# Mutating a nanobody against ribosomal RNA small subunit methyltransferase G

The target was ribosomal RNA small subunit methyltransferase G from Mycoplasma mycoides subsp. mycoides SC.

Target sequence: MFSNWDIFLNYKNFTINQEIKNKLDLYYQILIQENQKYNLTRITELNEVFEKHFLDSLLFVEQFQIIDQKIADIGTGAGFPGIVLKIFFPNIKLTLIESNNKKANFLKYLVQKLELNNVEILNKRAEELNEYKEHLI

Starting nanobody: EVQLVESGGGVVQPGRSLRLSCAASGFTISDYYMSWVRQAPGKGLEWIGDIFDSGRTIYNPSLKSLVTISRDDSTNTLYLQMNSLRAEDTAIYYCAKDSESNIGPYDLWGKGTLVTVSS

In silico complex, binder last:
Amino acid sequence: MFSNWDIFLNYKNFTINQEIKNKLDLYYQILIQENQKYNLTRITELNEVFEKHFLDSLLFVEQFQIIDQKIADIGTGAGFPGIVLKIFFPNIKLTLIESNNKKANFLKYLVQKLELNNVEILNKRAEELNEYKEHLI
Amino acid sequence: EVQLVESGGGVVQPGRSLRLSCAASGFTISDYYMSWVRQAPGKGLEWIGDIFDSGRTIYNPSLKSLVTISRDDSTNTLYLQMNSLRAEDTAIYYCAKDSESNIGPYDLWGKGTLVTVSS
């Protein structure tokens, strides 16, 4: 169980609460389980995942404000940064583009268990999706 | 024949504990992700938790401190332990088998077992 939540405090453009903590913990548990089968990430240690994947996914929003945008995350892999952004900013409309079938299935399972709304998962190569290029992150 | 049969439901007083069973036949439960789901009167389905083929468990965060999922591979049976039961835990409890790909709805459901928490 992660306990060093202070790493998420004192930022201007995002705030952590208990609901977000619960979703991040569940994300970690699902990630570690599925990583045994699909090699989703090389970083699996609890504190490293929270710092190097979860917090890192958020740091660029300190330069850009996130409100209710449509966001596309291409080649998202294990859902970084797209899923982390969706957890902190539940009103965005998120499209995850992942060409690998196993990773796309992981993302579908993850989105279902985290109860994330307005998330679309496209199992396609990025060059097939000219429509989404203007929303890339 | 492939089926899931829940049992162990009934009327229980608030604050008590109850263990539900889900007997599987026609497939080996340790080969799949297995789930417990419940439906309270007049409400939608609420996910309780999963047990993975590895034996690891994940839970709905709102229920995590109140429930434990386990599995006995020698009897091919899934269990749900519920503690400190409240009136709001009154529901039909289902076990379900995820598909191999974990996409979409569960591909096999039990008939459910009713738990009523009442004084």
């Amino acid at each position: 169980m992660f306990s060093n939540w202070d790493i998420f405090l004192n930022y201007k453009n995002f705030t952590i609460n208990q609901e977000i903590k619960n979703k991040l913990d569940l994300y970690y548990q699902i990630l570690i389980q599925e990583n045994q089968k699909y090699n989703l990430t090389r970083i699996t240690e609890l504190n490293e995942v929270f710092e190097k994947h979860f917090l890192d996914s958020l740091l660029f929003v300190e330069q850009f404000q996130i409100i209710d945008q449509k966001i596309a995350d291409i080649g998202t892999g294990a859902g970084f940064p797209g899923i982390v952004l969706k957890i902190f900013f539940p009103n965005i409309k998120l499209t995850l583009i992942e060409s690998n079938n196993k990773k796309a299935n992981f993302l579908k399972y993850l989105v279902q268990k985290l109860e994330l709304n307005n998330v679309e998962i496209l199992n396609k190569r990025a060059e097939e999706l000219n429509e989404y290029k203007e929303h890339l992150i | 024949e492939v089926q899931l049969v829940e049992s162990g439901g009934g009327v229980v007083q608030p604050g008590r504990s109850l263990r539900l069973s889900c007997a599987a036949s026609g497939f080996t439960i340790s080969d799949y992700y297995m789930s417990w789901v419940r439906q309270a009167p007049g409400k939608g389905l609420e996910w309780i938790g999963d047990i993975f083929d590895s034996g690891r468990t994940i839970y709905n965060p709102s229920l995590k401190s109140l429930v434990t999922i386990s599995r006995d591979d020698s009897t091919n049976t899934l269990y749900l332990q519920m503690n400190s039961l409240r009136a709001e835990d009154t529901a039909i409890y289902y076990c379900a088998k995820d598909s191999e790909s974990n996409i979409g709805p569960y591909d096999l459901w039990g008939k459910g077992t009713l738990v009523t928490v009442s004084s």

All structures and binding outcomes here were predicted by computation, and none was measured.

## Round 1: Asp53 and Ser54

In the binder's CDR2, Asp53 was mutated to Glu and Ser54 to Tyr. The aspartate had formed a salt bridge with target Lys37, and the serine a hydrogen bond with target Gln33.

Computed binding went down sharply, and the variant could not be placed reliably on the target. Either larger side chain may have crowded the loop.

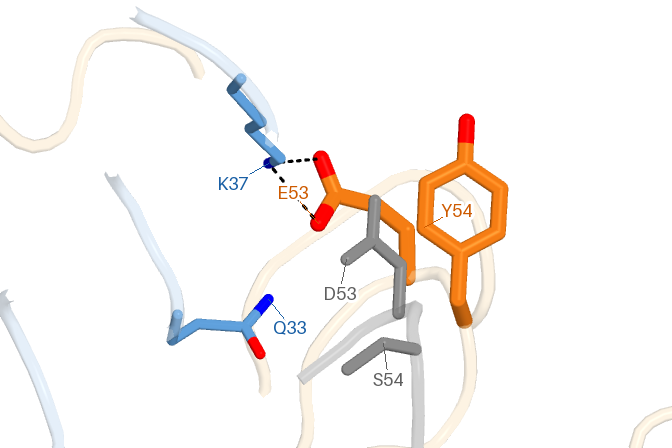
Asp53 to Glu and Ser54 to Tyr near target Gln33 and Lys37, with old side chains gray, new ones orange and target residues blue. These views use one predicted model apiece and draw its polar contacts as dashes; the text goes by what most predictions agree on, which may be fewer bonds.

## Round 2: Arg56

Binder Arg56, which hydrogen-bonded to target Gln29 and rested against Gln33, was changed to Ser.

The variant ranked worse, and its binding geometry was uncertain. Lost arginine contacts or a poor fit of serine itself could have been responsible.

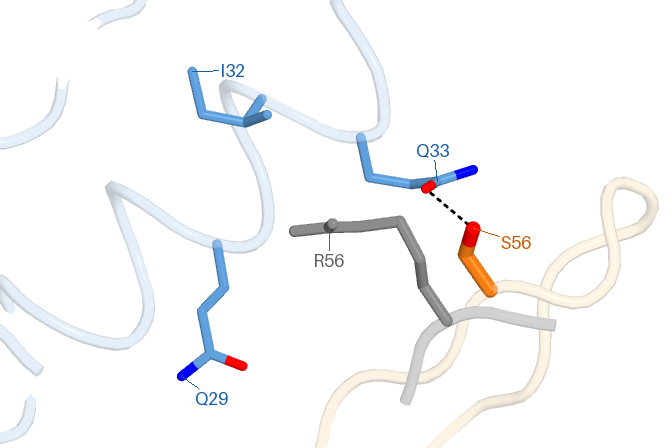
Arg56 to Ser beside target Gln29, Ile32 and Gln33.

## Round 3: Arg56 and Ile58

This round paired Arg56 to Lys with Ile58 to Trp. The arginine had engaged target Gln29 and Gln33, while the isoleucine lay against target Leu26 and Ile30.

The pair was predicted to weaken binding greatly, and no dependable complex emerged. Tryptophan may have been too bulky for that hydrophobic patch, though the lysine could also have contributed.

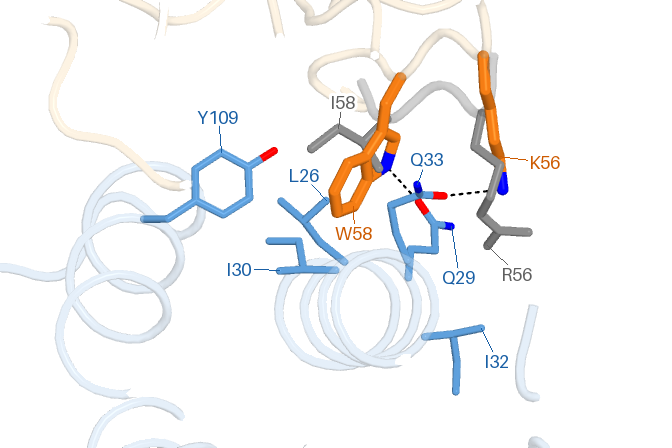
Arg56 to Lys and Ile58 to Trp near target Leu26, Gln29, Ile30 and Gln33.

## Round 4: Tyr33 and Gly104

Tyr33 in CDR1 became Ile, and Gly104 in CDR3 became Ala. The tyrosine had hydrogen-bonded to target Glu34 and Lys37 and leaned on Glu34 and Tyr109. The glycine only grazed target Gln112.

The modelled interaction got much weaker, with no clear binding mode. Isoleucine lacks both the aromatic ring and the hydroxyl, a plausible cause that could not be separated from the alanine's effect.

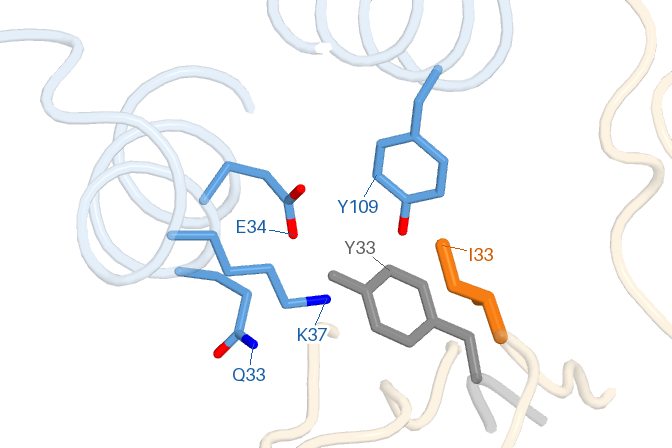
Tyr33 to Ile among target Gln33, Glu34, Lys37 and Tyr109.

## Round 5: Arg56

Binder Arg56 was mutated to Gly, removing the side chain that reached target Gln29 and Gln33.

Computed binding went up sharply, and this variant became the baseline. Gly56 only brushed Gln33, and binder Ser54 lost its hydrogen bond to that residue. However, binder Phe52 gained contact with target Glu34, binder Pro61 met target Leu26, and the backbone of binder Tyr59 hydrogen-bonded to target Gln29. Since serine had ranked worse, shortening alone was an unlikely explanation. Glycine's backbone freedom, or its lack of any side chain, probably let CDR2 settle differently against the helix.

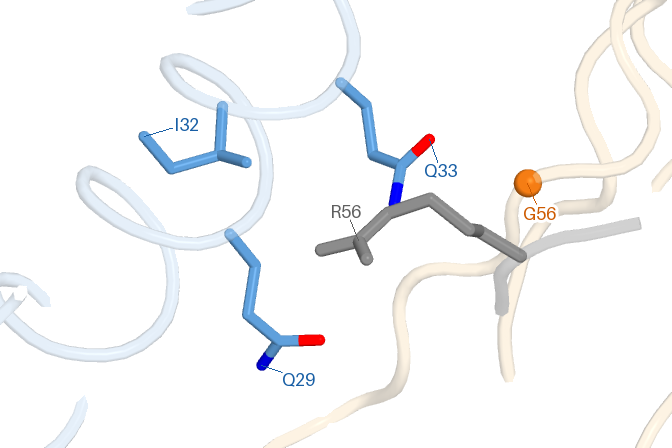
Arg56 to Gly beside target Gln29, Ile32 and Gln33.

## Round 6: Tyr33

Binder Tyr33, in contact with target Glu34, Lys37 and Tyr109, was changed to Pro.

The mutation was computed to be strongly unfavorable and left the nanobody's placement unresolved. Losing tyrosine's hydrogen bonds and ring packing probably mattered, and proline may also have distorted the backbone.

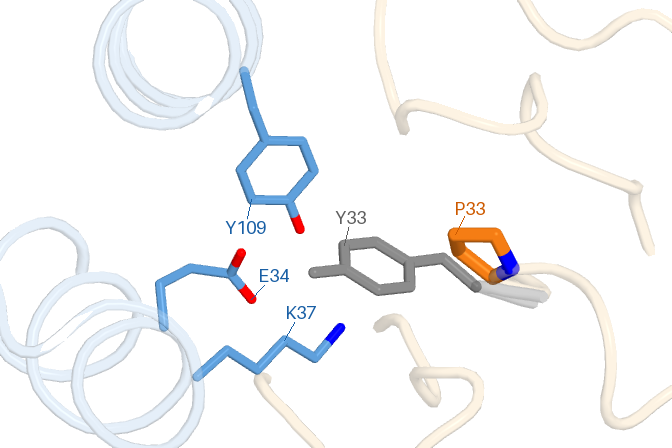
Tyr33 to Pro near target Glu34, Lys37 and Tyr109.

## Round 7: Phe52 and Pro105

The binder's Phe52 became Leu and its Pro105 became Glu. The phenylalanine had touched target Gln33, Glu34 and Tyr109, whereas the proline had no consistent partner.

The variant ranked better, and both mutations joined the baseline. Leu52 kept only the Gln33 contact, and Glu105 made no lasting contact with the target. The contacts did not explain the gain, and neither mutation could be credited alone.

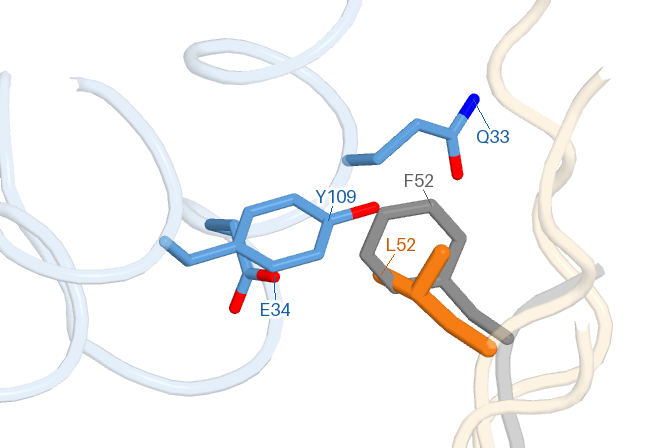
Phe52 to Leu beside target Gln33, Glu34 and Tyr109.

## Round 8: Thr57 and Ile58

In CDR2, Thr57 was mutated to His and Ile58 to Asn. The threonine had skimmed target Gln29 and Gln33, and the isoleucine by now nestled among target Gln29, Ile30, Gln33 and Tyr109.

Computed binding dropped far below the baseline, without a trustworthy structure. A polar amide would likely be costly to bury where isoleucine sat, although the histidine may have shared the blame.

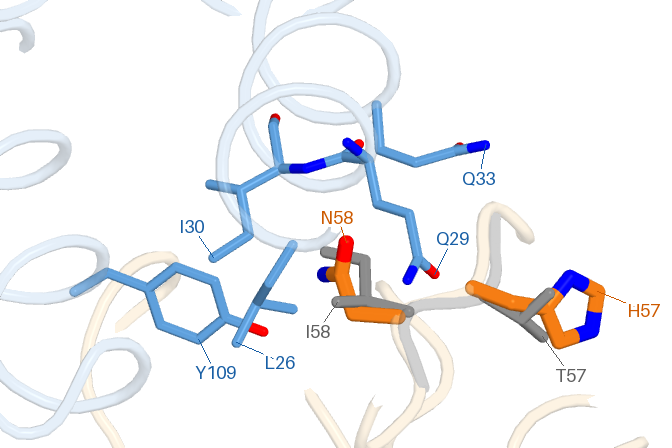
Thr57 to His and Ile58 to Asn, overlaid on the baseline's pose, near target Gln29, Ile30, Gln33 and Tyr109.

## Round 9: Ser101 and Ile103

CDR3 received Ser101 to Thr and Ile103 to Leu. The serine had no regular target contact, and the isoleucine lay against target Tyr109.

Predicted binding was essentially unchanged, so the baseline was kept. Thr101 found no stable partner and Leu103 still met Tyr109, suggesting that these conservative swaps preserved the local fit.

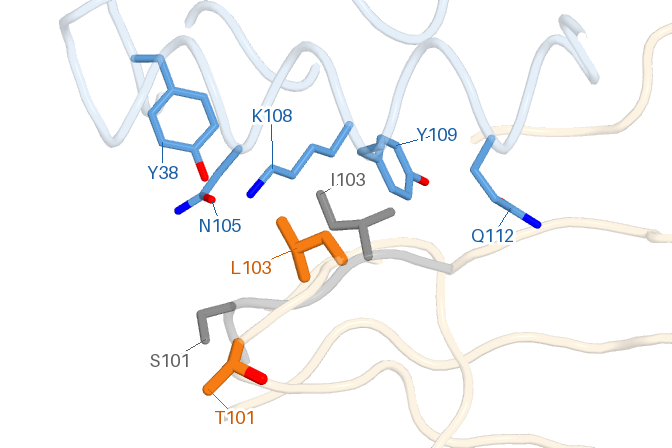
Ser101 to Thr and Ile103 to Leu near target Asn105, Lys108 and Tyr109.

## Round 10: Tyr33 and Ile58

Binder Tyr33 and Ile58 were each mutated to Leu. In this baseline, the tyrosine hydrogen-bonded to target Glu34 and pressed against Glu34 and Tyr109, while the isoleucine touched target Gln29, Ile30, Gln33 and Tyr109.

The variant ranked far worse and gave no convincing arrangement on the target. Leucine cannot supply tyrosine's hydrogen bond, and its branching may have fitted position 58 poorly. Either could account for the result.

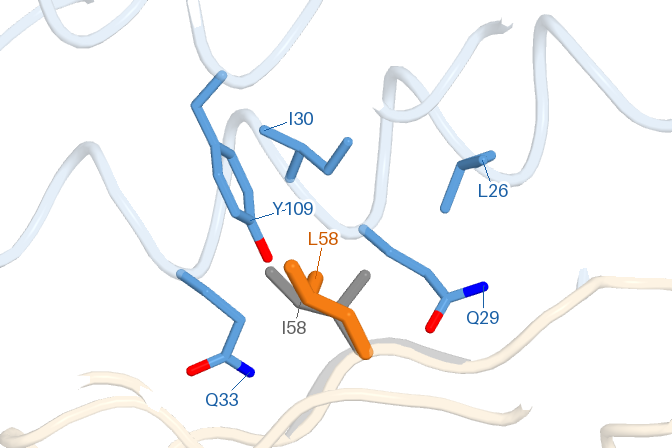
Ile58 to Leu, superimposed on the baseline's pose, among target Gln29, Ile30, Gln33 and Tyr109.

## Round 11: Gly56 and Ile58

Gly56 to Ser was combined with Ile58 to Trp. The glycine had lightly touched target Gln33, next to the isoleucine's site on target Gln29, Ile30, Gln33 and Tyr109.

The modelled interaction became far weaker, and its contacts could not be assigned reliably. Both substitutions had appeared in unfavorable variants before, consistent with serine hindering the loop's fit, tryptophan overfilling its site, or both.

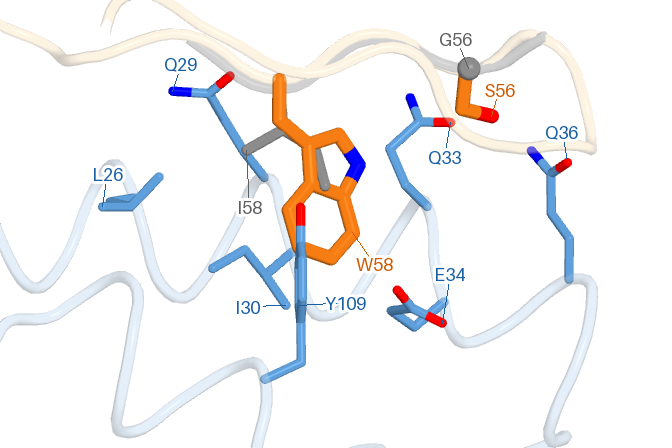
Gly56 to Ser and Ile58 to Trp, placed on the baseline's pose, near target Gln29, Ile30, Gln33 and Tyr109.

## Round 12: Leu52

Binder Leu52, which rested on target Gln33, was changed to Lys.

This was predicted to weaken binding severely, and no well-defined complex resulted. Phenylalanine and leucine had both been accommodated, so the position probably needed a nonpolar side chain and disfavored a partly buried charge.

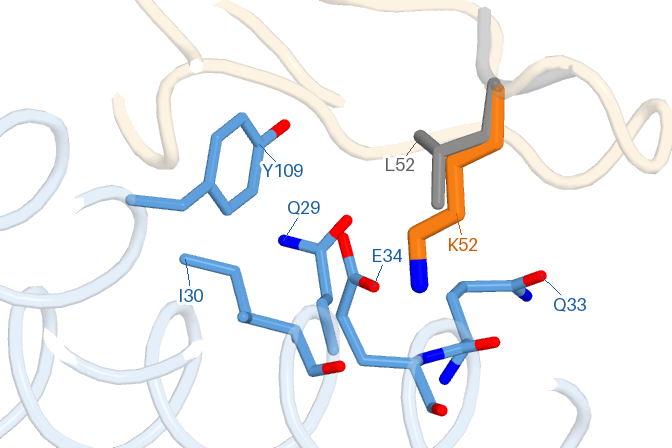
Leu52 to Lys, overlaid on the baseline's pose, beside target Gln33, Glu34 and Tyr109.

## Round 13: Gly104

In CDR3, Gly104 was mutated to Asp. It had made only glancing contact with target Gln112.

Computed binding fell steeply, leaving the binder's orientation in doubt. That faint contact did not explain so large a loss. The loop may have needed glycine's flexibility or small size, which would also fit the alanine-containing variant of round 4.

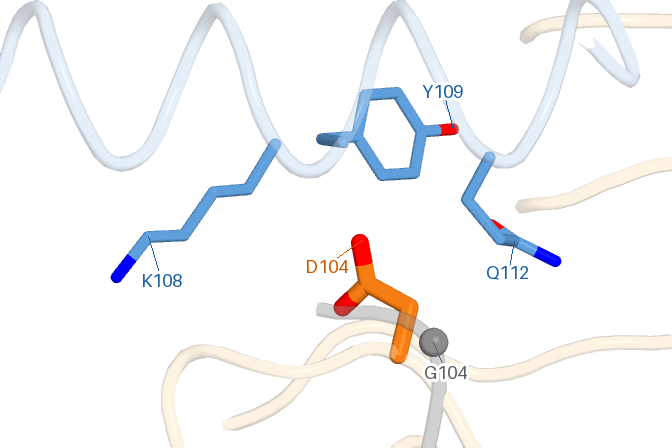
Gly104 to Asp near target Lys108, Tyr109 and Gln112.

## Round 14: Tyr33 and Asp50

The binder's Tyr33 became Glu and its Asp50 became Gly. The tyrosine had engaged target Glu34 and Tyr109. The aspartate had hydrogen-bonded to target Tyr109 and formed a salt bridge with Lys113.

Together they were computed to be highly unfavorable. Glu33 took over the aspartate's bonds and lay against Tyr109, but no longer engaged Glu34, and Gly50 held no steady contact. Binder Ile58 also lost target Tyr109, and binder Tyr106 lost its hydrogen bond to target Lys113. Relocating the carboxylate apparently could not replace the wider network.

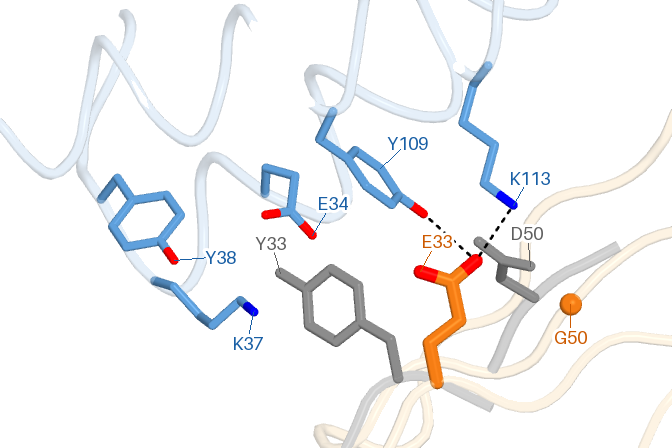
Tyr33 to Glu and Asp50 to Gly among target Glu34, Lys37, Tyr109 and Lys113.

## Round 15: Thr57 and Ile103

Binder Thr57 was mutated to Glu and Ile103 to Pro. The threonine had grazed target Gln29 and Gln33, and the isoleucine had leaned on target Tyr109.

The pair was predicted to strengthen binding and entered the baseline. Glu57 remained peripheral, while Pro103 fitted against target Asn105, Lys108 and Tyr109. Proline's ring may have held CDR3 in a shape suited to that helix, though a contribution from the glutamate could not be excluded.

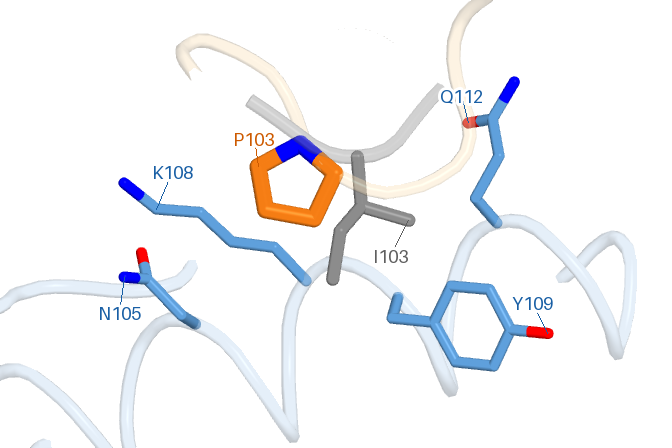
Ile103 to Pro beside target Asn105, Lys108, Tyr109 and Gln112.

## What the predictions favor

The round 15 variant was the best overall, ranking far above the start with a confidently predicted interface. It carried Phe52 to Leu, Arg56 to Gly, Thr57 to Glu, Ile103 to Pro and Pro105 to Glu.

Final nanobody: EVQLVESGGGVVQPGRSLRLSCAASGFTISDYYMSWVRQAPGKGLEWIGDILDSGGEIYNPSLKSLVTISRDDSTNTLYLQMNSLRAEDTAIYYCAKDSESNPGEYDLWGKGTLVTVSS

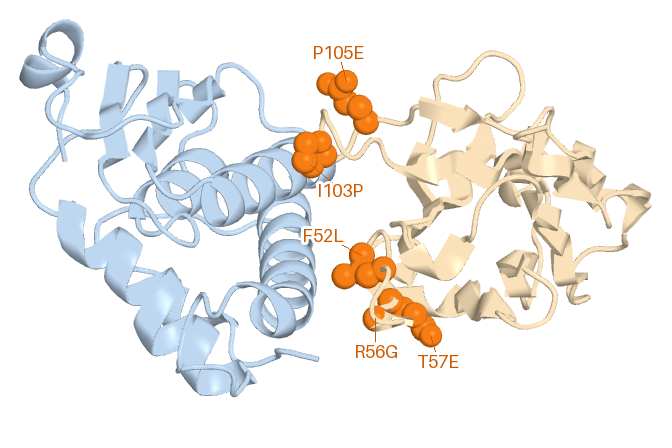
The final complex, with the target pale blue, the binder pale orange and side chains that differ from the start as orange spheres.

The predictions favored a binder that met the target's helices with a polar network and compact nonpolar packing. The network used an aromatic hydroxyl at binder position 33 for target Glu34, Lys37 and Tyr109, an aspartate at 50 for target Tyr109 and Lys113, and another at 53 for target Lys37. Binder Tyr106, Lys64 and the Tyr59 backbone added bonds to target Lys113, Asp25 and Gln29, respectively.

Packing came from binder Ile58 and Pro103, with framework Trp47 and Pro61 around target Leu26. The models preferred a nonpolar residue at binder position 52 and glycine at 56 and 104, even though those glycines scarcely reached the target. They argued against replacing Tyr33, putting lysine at 52 or adding a side chain at 104. Every variant that replaced Ile58 also ranked far worse, although each carried a second mutation.